# Nanobody variants against a DUF910 family protein

Target, a DUF910 family protein from Lactobacillales: METLYDVQQLFKQFGMYIYVGARIYDIELMMIELKKLYEGQLVDRDTYLQARHILQREHRIEESRGKQKGID

Starting nanobody, numbered sequentially: QVQLQESGGGLVQAGGSLRLSCAASGRNFTIGLNGWYRQAPGKEREFVATIRLLGITNYADSVKGRFTISRDNAKNTVYLQMNSLKPEDTAVYYCAAFVVYLIGGSYVGKPSEYWGQGTQVTVSS

This is the structural model for those sequences.
Amino acid sequence: METLYDVQQLFKQFGMYIYVGARIYDIELMMIELKKLYEGQLVDRDTYLQARHILQREHRIEESRGKQKGID
Amino acid sequence: QVQLQESGGGLVQAGGSLRLSCAASGRNFTIGLNGWYRQAPGKEREFVATIRLLGITNYADSVKGRFTISRDNAKNTVYLQMNSLKPEDTAVYYCAAFVVYLIGGSYVGKPSEYWGQGTQVTVSS
């Protein structure tokens, strides 16, 4: 598991689509829902840590893009 | 659909404090961003503070160190603690939310923007 796409495919395995048209919100929703899957024991620790790392990386990227655009 | 209700505004002397509240009601939603904005007479509405779903905050320079935004997820309520108030803080304060609905177990569709009706804050000398 290496990309945001791979994390999206993980959620699709549970019948969950996360796409609201704003990437920062998609990533934050994925981080919330990933924690719920782990706490509910639906994903193992290794899968959780890999997906969390990807989401944290992508979150930092989107935070930087928002600041560069001056949004909010 | 989501409804926002502000409370806590009023008249206060300079140097005083107020705590604004904004309660969100509705079903099957998540708030991706809460914000407080203000509008003084004859001026454009301006940004005061925001808090995102994961708790990341952002403040206007004019309120940094004096105002604190916070959120109680159990009550779906966002707060603005306003300390060391100045006459320049006099305005109508609006609560805002960017809302994402949960439909069939999924988050799909653009966030919807909701605003409260506003609450007056007046800071006297």

All structures and outcomes here reflect a computer model's view of the interface, and none is a laboratory measurement.

## 1. Y107->R

The starting nanobody is the first reference. Its Y107, in CDR3, pairs with the backbone of target Y17 and Y19, rests against I18, L29 and E33, and hydrogen-bonds to E33. Does Y107->R help or harm binding?

Prediction: It harms. The variant cannot be placed reliably, so its contacts are unknown. A charged side chain may suit this partly hydrophobic patch poorly.

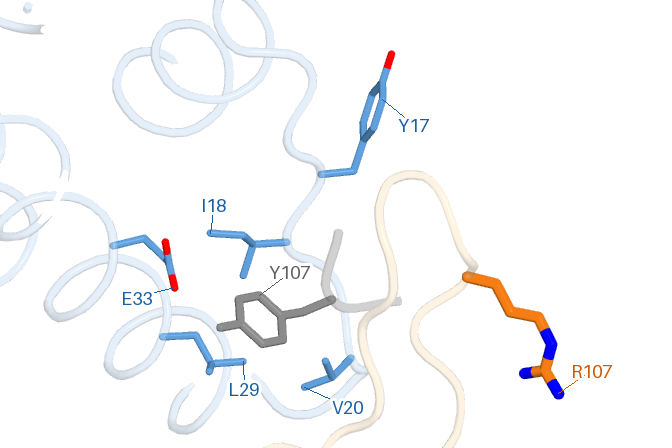
Y107->R laid onto the reference pose, with the old side chain gray, the new one orange, and target Y17, I18, V20, L29 and E33 blue. Throughout, dashed lines are the polar contacts of just the one model drawn; the text follows the consensus of the predictions, so the two can differ.

## 2. Y107->V

Y107->V puts a small hydrophobic residue where the same tyrosine reaches target I18, L29 and E33. Would this variant outcompete the reference?

Prediction: No, it would plausibly lose. Again no dependable pose emerges, but hydrophobicity alone seems insufficient to replace tyrosine.

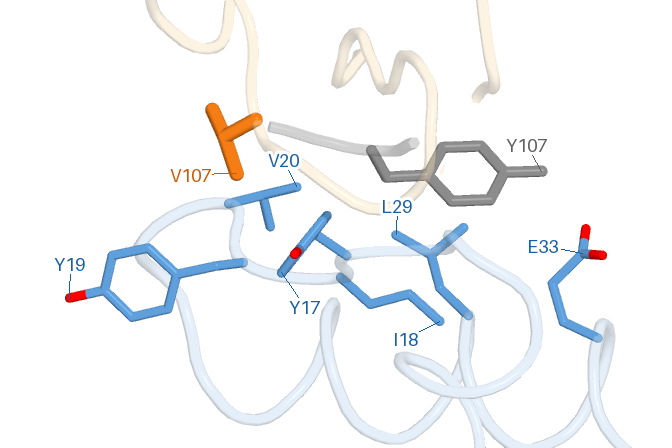
Y107->V laid onto the reference pose, beside target Y17 to V20, L29 and E33.

## 3. T30->S

Binder T30, in CDR1, leans on L29 in a target helix. Does T30->S enhance affinity?

Prediction: No, expected affinity is diminished. The binding geometry is uncertain, though threonine's methyl group may be needed against target L29.

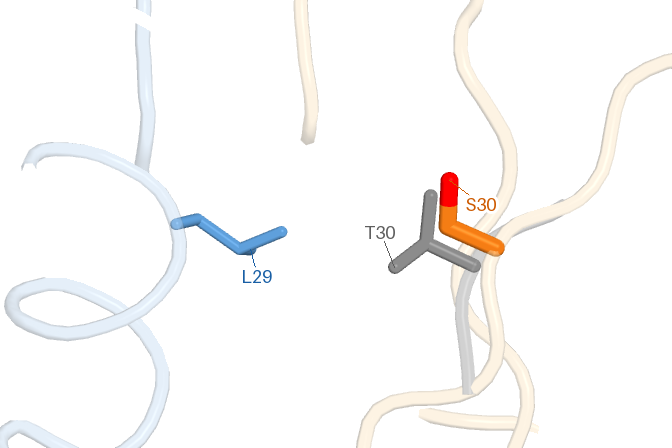
T30->S beside target L29.

## 4. G105->I

Binder G105, in CDR3, only grazes target loop residues G15 and M16. Does G105->I help or harm binding?

Prediction: Neither, really, and the reference stays. Isoleucine settles against both residues and binder V108 meets target Y17, but the added contact brings no evident benefit.

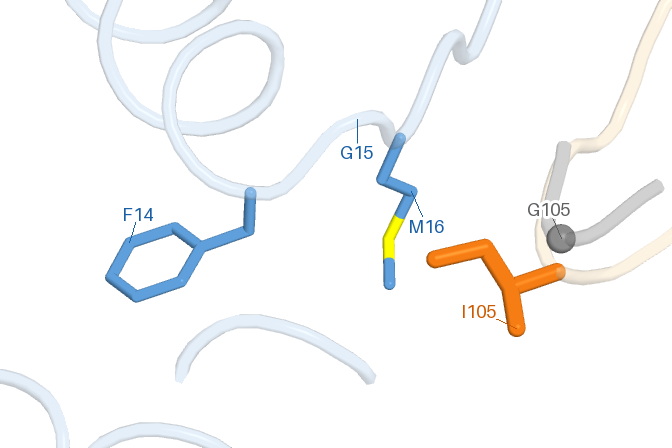
G105->I beside target F14, G15 and M16.

## 5. I56->L

Binder I56, in CDR2, makes marginal contact with target E28, H59 and E63. Would the I56->L variant outcompete the reference?

Prediction: Plausibly not; they look evenly matched, so isoleucine stays. Leucine lies against target E63, while binder R52 loses its salt bridge to E63 and touches target I24. Neither hydrocarbon side chain seems to offer this polar patch much.

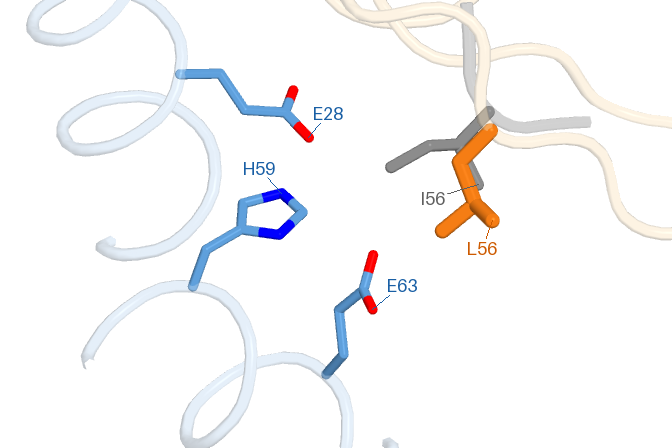
I56->L beside target E28, H59 and E63.

## 6. G32->P

Binder G32, in CDR1, brushes target Y25 and E28. Does G32->P enhance affinity?

Prediction: Yes, modelled affinity is enhanced, and this variant becomes the reference. Proline rests against target Y25, although binder L53 loses contact with target E28. The ring probably adds useful packing and may stiffen the loop.

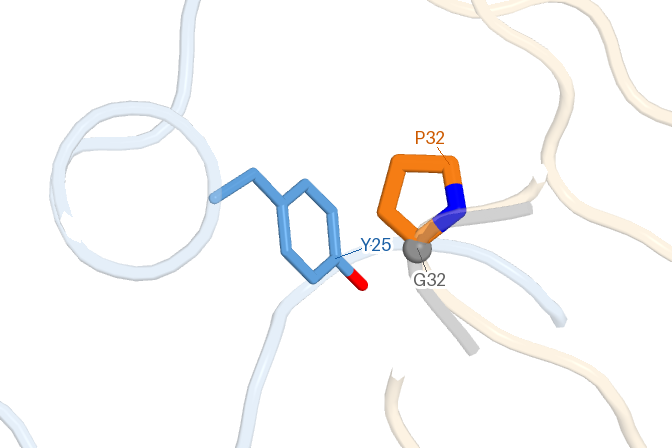
G32->P beside target Y25.

## 7. N34->A

Binder N34, in CDR1, has no lasting contact with the target. Does N34->A help or harm binding?

Prediction: It helps greatly, and A34 joins P32 in the reference. Alanine itself only skims target I71. Elsewhere, binder Y37 hydrogen-bonds to the backbone of target D72, binder R52 meets target I24, and the backbone of binder L53 bonds to target E28. The benefit is probably indirect, perhaps because a smaller, nonpolar residue lets the target's tail settle against the framework.

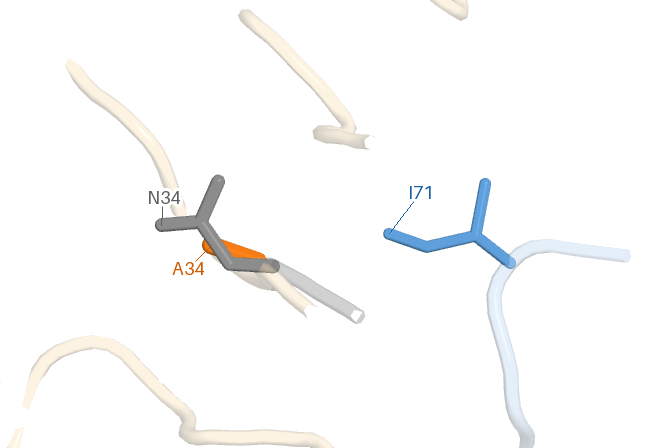
N34->A beside target I71.

## 8. S106->V

Binder S106, in CDR3, touches target Y17 and hydrogen-bonds to its backbone. Would the S106->V variant outcompete the reference?

Prediction: No, it would plausibly lose by a wide margin. Valine still touches Y17 but cannot make that bond, and binder L53 loses its bond to target E28. A new backbone bond between binder G105 and target Y17 apparently cannot make up for the missing hydroxyl.

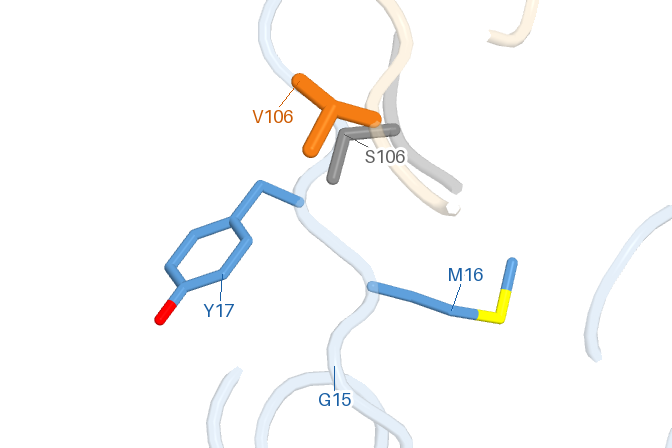
S106->V beside target G15, M16 and Y17.

## 9. L53->D

Binder L53, in CDR2, nestles among target helix residues E28, L29 and I32, with its backbone bonded to E28. Does L53->D enhance affinity?

Prediction: No, computed affinity is sharply diminished. Aspartate keeps only the I32 contact, and binder T30 and V100 both lose target L29. The likely cause is a negative charge placed on a hydrophobic surface beside acidic E28.

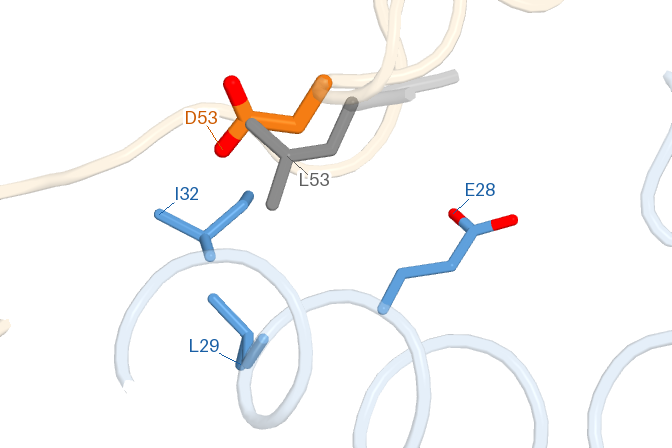
L53->D beside target E28, L29 and I32.

## 10. L54->H

Binder L54, also in CDR2, covers target E28, M31 and I32. Does L54->H help or harm binding?

Prediction: It harms severely. Histidine hydrogen-bonds to target E28 and H59 but leaves M31 and I32, while binder L33 and Y37 lose contacts with the target's tail. The new polar bonds seem a poor exchange for hydrophobic packing.

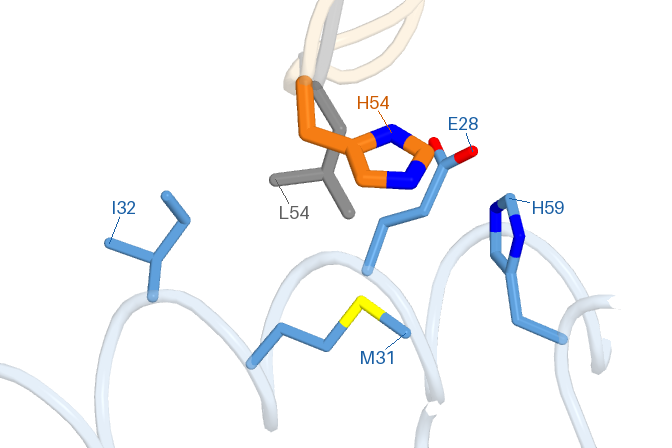
L54->H beside target E28, M31, I32 and H59.

## 11. E113->M

Binder E113, late in CDR3, lies against target I71. Would the E113->M variant outcompete the reference?

Prediction: No, it would plausibly fall far behind. Methionine finds no stable partner, and binder L33 and Y37 lose target G70 and D72, respectively. Glutamate may help hold the tail in place, though the contacts do not show why methionine cannot.

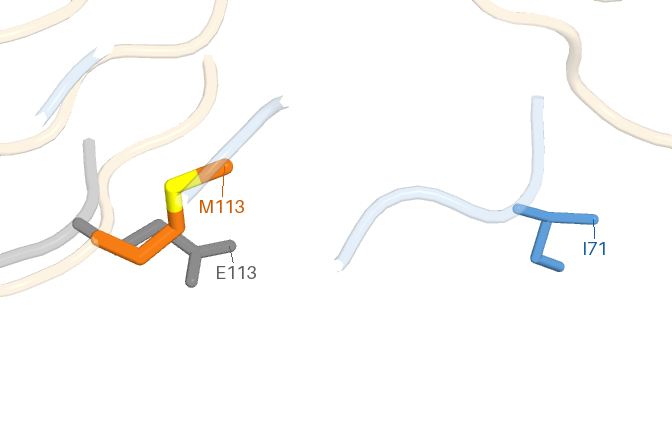
E113->M beside target I71.

## 12. I56->T

Binder I56 still makes only glancing contact with target E28, H59 and E63. Does I56->T enhance affinity?

Prediction: Yes, expected affinity is enhanced, and the substitution is carried into the reference. Threonine hydrogen-bonds to target E63, suggesting that this carboxylate prefers a hydroxyl partner to isoleucine or leucine.

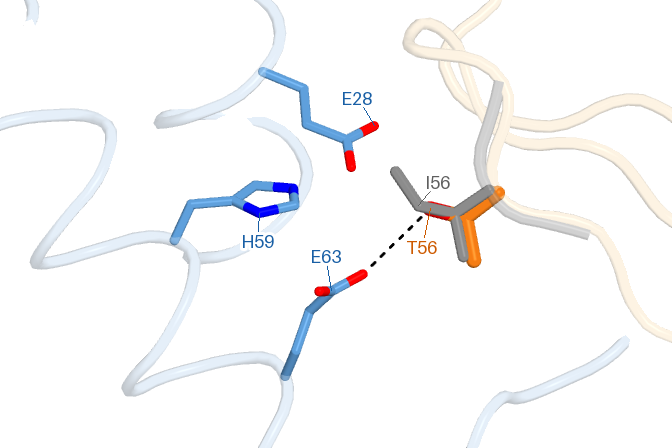
I56->T beside target E28, H59 and E63.

## 13. P111->K

Binder P111, in CDR3, sits against target Y25. Does P111->K help or harm binding?

Prediction: It harms. Lysine keeps that contact and pairs with the backbone of target V20, but binder G109 loses its backbone bond to target Y19. Proline's rigidity may keep CDR3 aligned with the target loop.

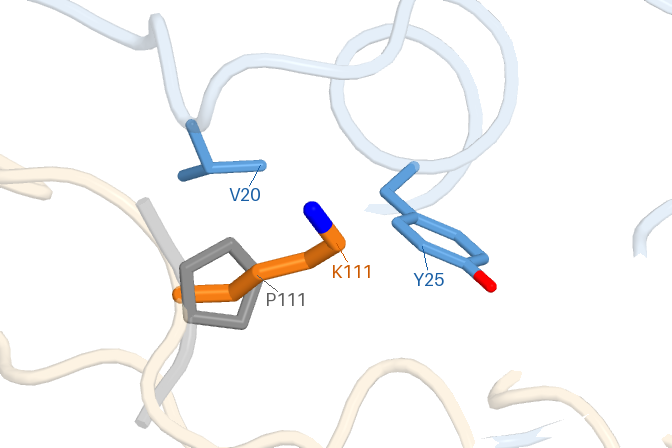
P111->K beside target V20 and Y25.

## 14. Y107->V

In the current reference, binder Y107 pairs with the backbone of target Y17 and Y19 and touches L29 and E33. Would the Y107->V variant outcompete this reference?

Prediction: No, it would plausibly lose heavily. Valine touches target I18 and Y19 instead of L29 and E33, and keeps only the Y17 backbone bond. Binder G109 also loses its bond to target Y19. Valine appears too short to bridge the target's loop and helix.

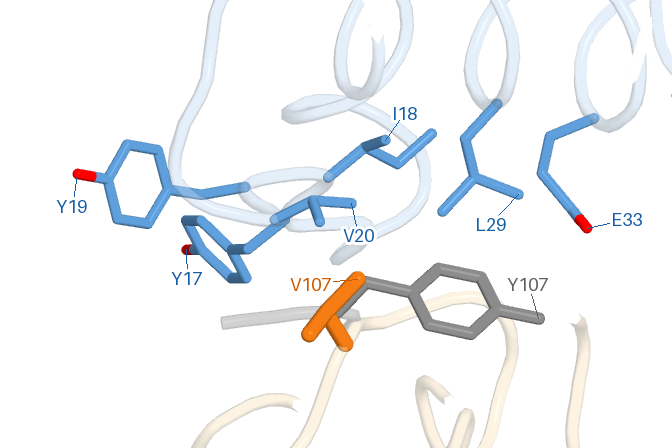
Y107->V beside target Y17 to V20, L29 and E33.

## 15. T56->S

Binder T56 hydrogen-bonds to target E63. Does T56->S enhance affinity?

Prediction: No, modelled affinity is comparable, and threonine stays. Serine makes the same bond, which suggests that the hydroxyl matters here and the methyl group is dispensable.

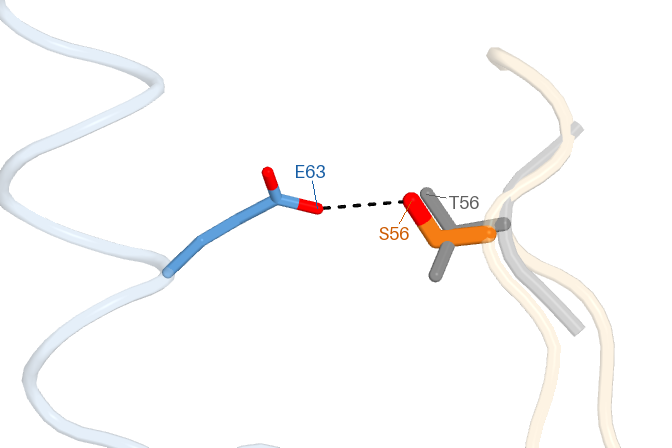
T56->S beside target E63.

## 16. L54->S

L54->S puts a small polar residue where the binder's leucine meets target E28, M31 and I32. Does this help or harm binding?

Prediction: It harms. Serine bonds to target E28 through both side chain and backbone but gives up M31 and I32, and binder L53 loses its own bond to E28. As with histidine, polar bonds apparently cannot replace the hydrophobic cover.

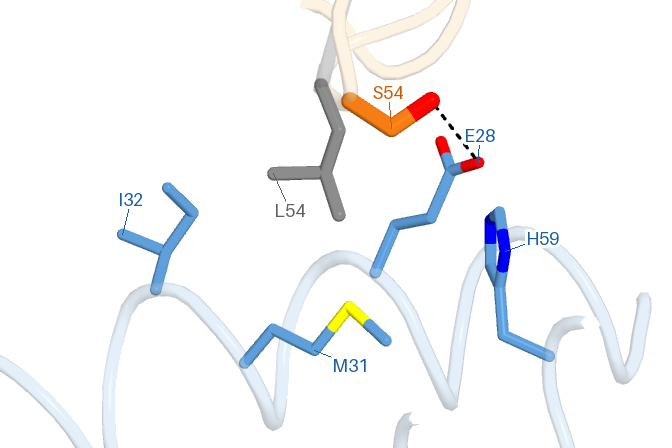
L54->S beside target E28, M31, I32 and H59.

## 17. Y107->I

Binder Y107 links the target loop at Y17 and Y19 to the helix at L29 and E33. Would the Y107->I variant outcompete the reference?

Prediction: No, it would plausibly lose. Isoleucine preserves those contacts, yet binder V100 loses target L29 and binder P111 loses target Y25. It seems to reach farther than valine without supporting the surrounding loop as the aromatic ring does.

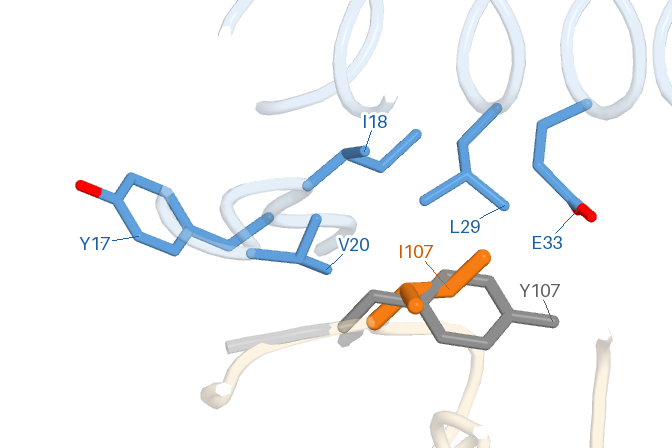
Y107->I beside target Y17, I18, V20, L29 and E33.

## 18. R52->G

Binder R52, in CDR2, forms salt bridges with target E28 and E63, hydrogen-bonds to Q68 and touches I24. Does R52->G enhance affinity?

Prediction: No, computed affinity is greatly diminished. Glycine keeps none of these contacts, and binder L53, T56 and S106 each lose a hydrogen bond to the target. Arginine probably both complements the acidic patch and steadies its neighbours.

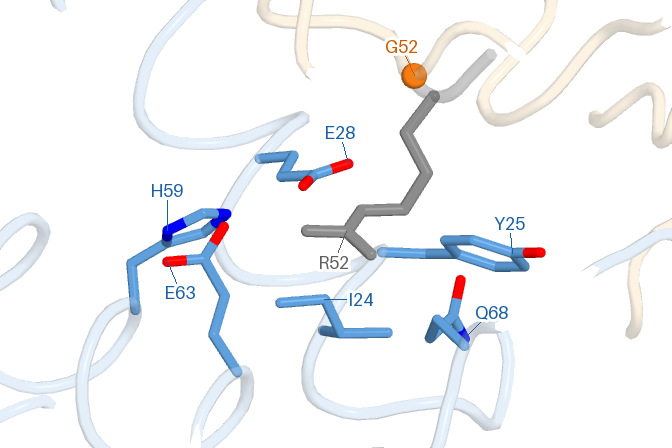
R52->G beside target I24, Y25, E28, H59, E63 and Q68.

## 19. S106->W

Binder S106 now hydrogen-bonds to the backbone of target G15 as well as Y17, and still rests against Y17. Does S106->W help or harm binding?

Prediction: It harms severely. Tryptophan touches target Y17 but makes neither bond, and binder V108 loses its contact with Y17. Since valine also fares badly, the missing hydroxyl is a likelier cause than bulk alone.

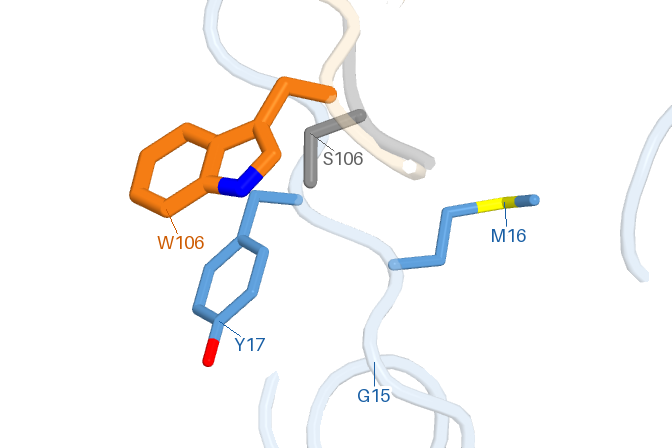
S106->W beside target G15, M16 and Y17.

## What this target wants

The best design carries G32->P, N34->A and I56->T. It is predicted to bind far better than the starting nanobody, and its interface is modelled with confidence.

Its sequence: QVQLQESGGGLVQAGGSLRLSCAASGRNFTIPLAGWYRQAPGKEREFVATIRLLGTTNYADSVKGRFTISRDNAKNTVYLQMNSLKPEDTAVYYCAAFVVYLIGGSYVGKPSEYWGQGTQVTVSS

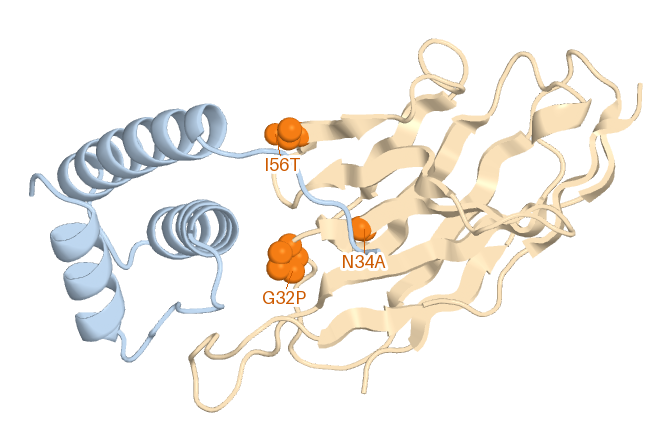
The whole complex, with the target pale blue, the binder pale orange, and the substituted side chains P32, A34 and T56 as orange spheres.

In CDR2, the predictions favor arginine at 52 against target E28 and E63, with threonine or serine at 56 offering a hydroxyl to E63. They favor leucines at binder 53 and 54 over target L29, M31 and I32.

In CDR3, they favor backbone pairing with target Y17 and Y19, supported by the binder's serine at 106, tyrosine at 107 and proline at 111. In CDR1, they favor threonine at 30 against target L29 and proline at 32 against target Y25. Alanine at binder 34 and glutamate at 113 appear to help the target's tail lie against framework residues Y37, R45 and W115.

The predictions argue against polar replacements for the CDR2 leucines, smaller or charged residues at binder 107, and removal of the arginine at 52 or the hydroxyl at 106. They favor added hydrogen bonds where the existing packing and backbone pairing survive.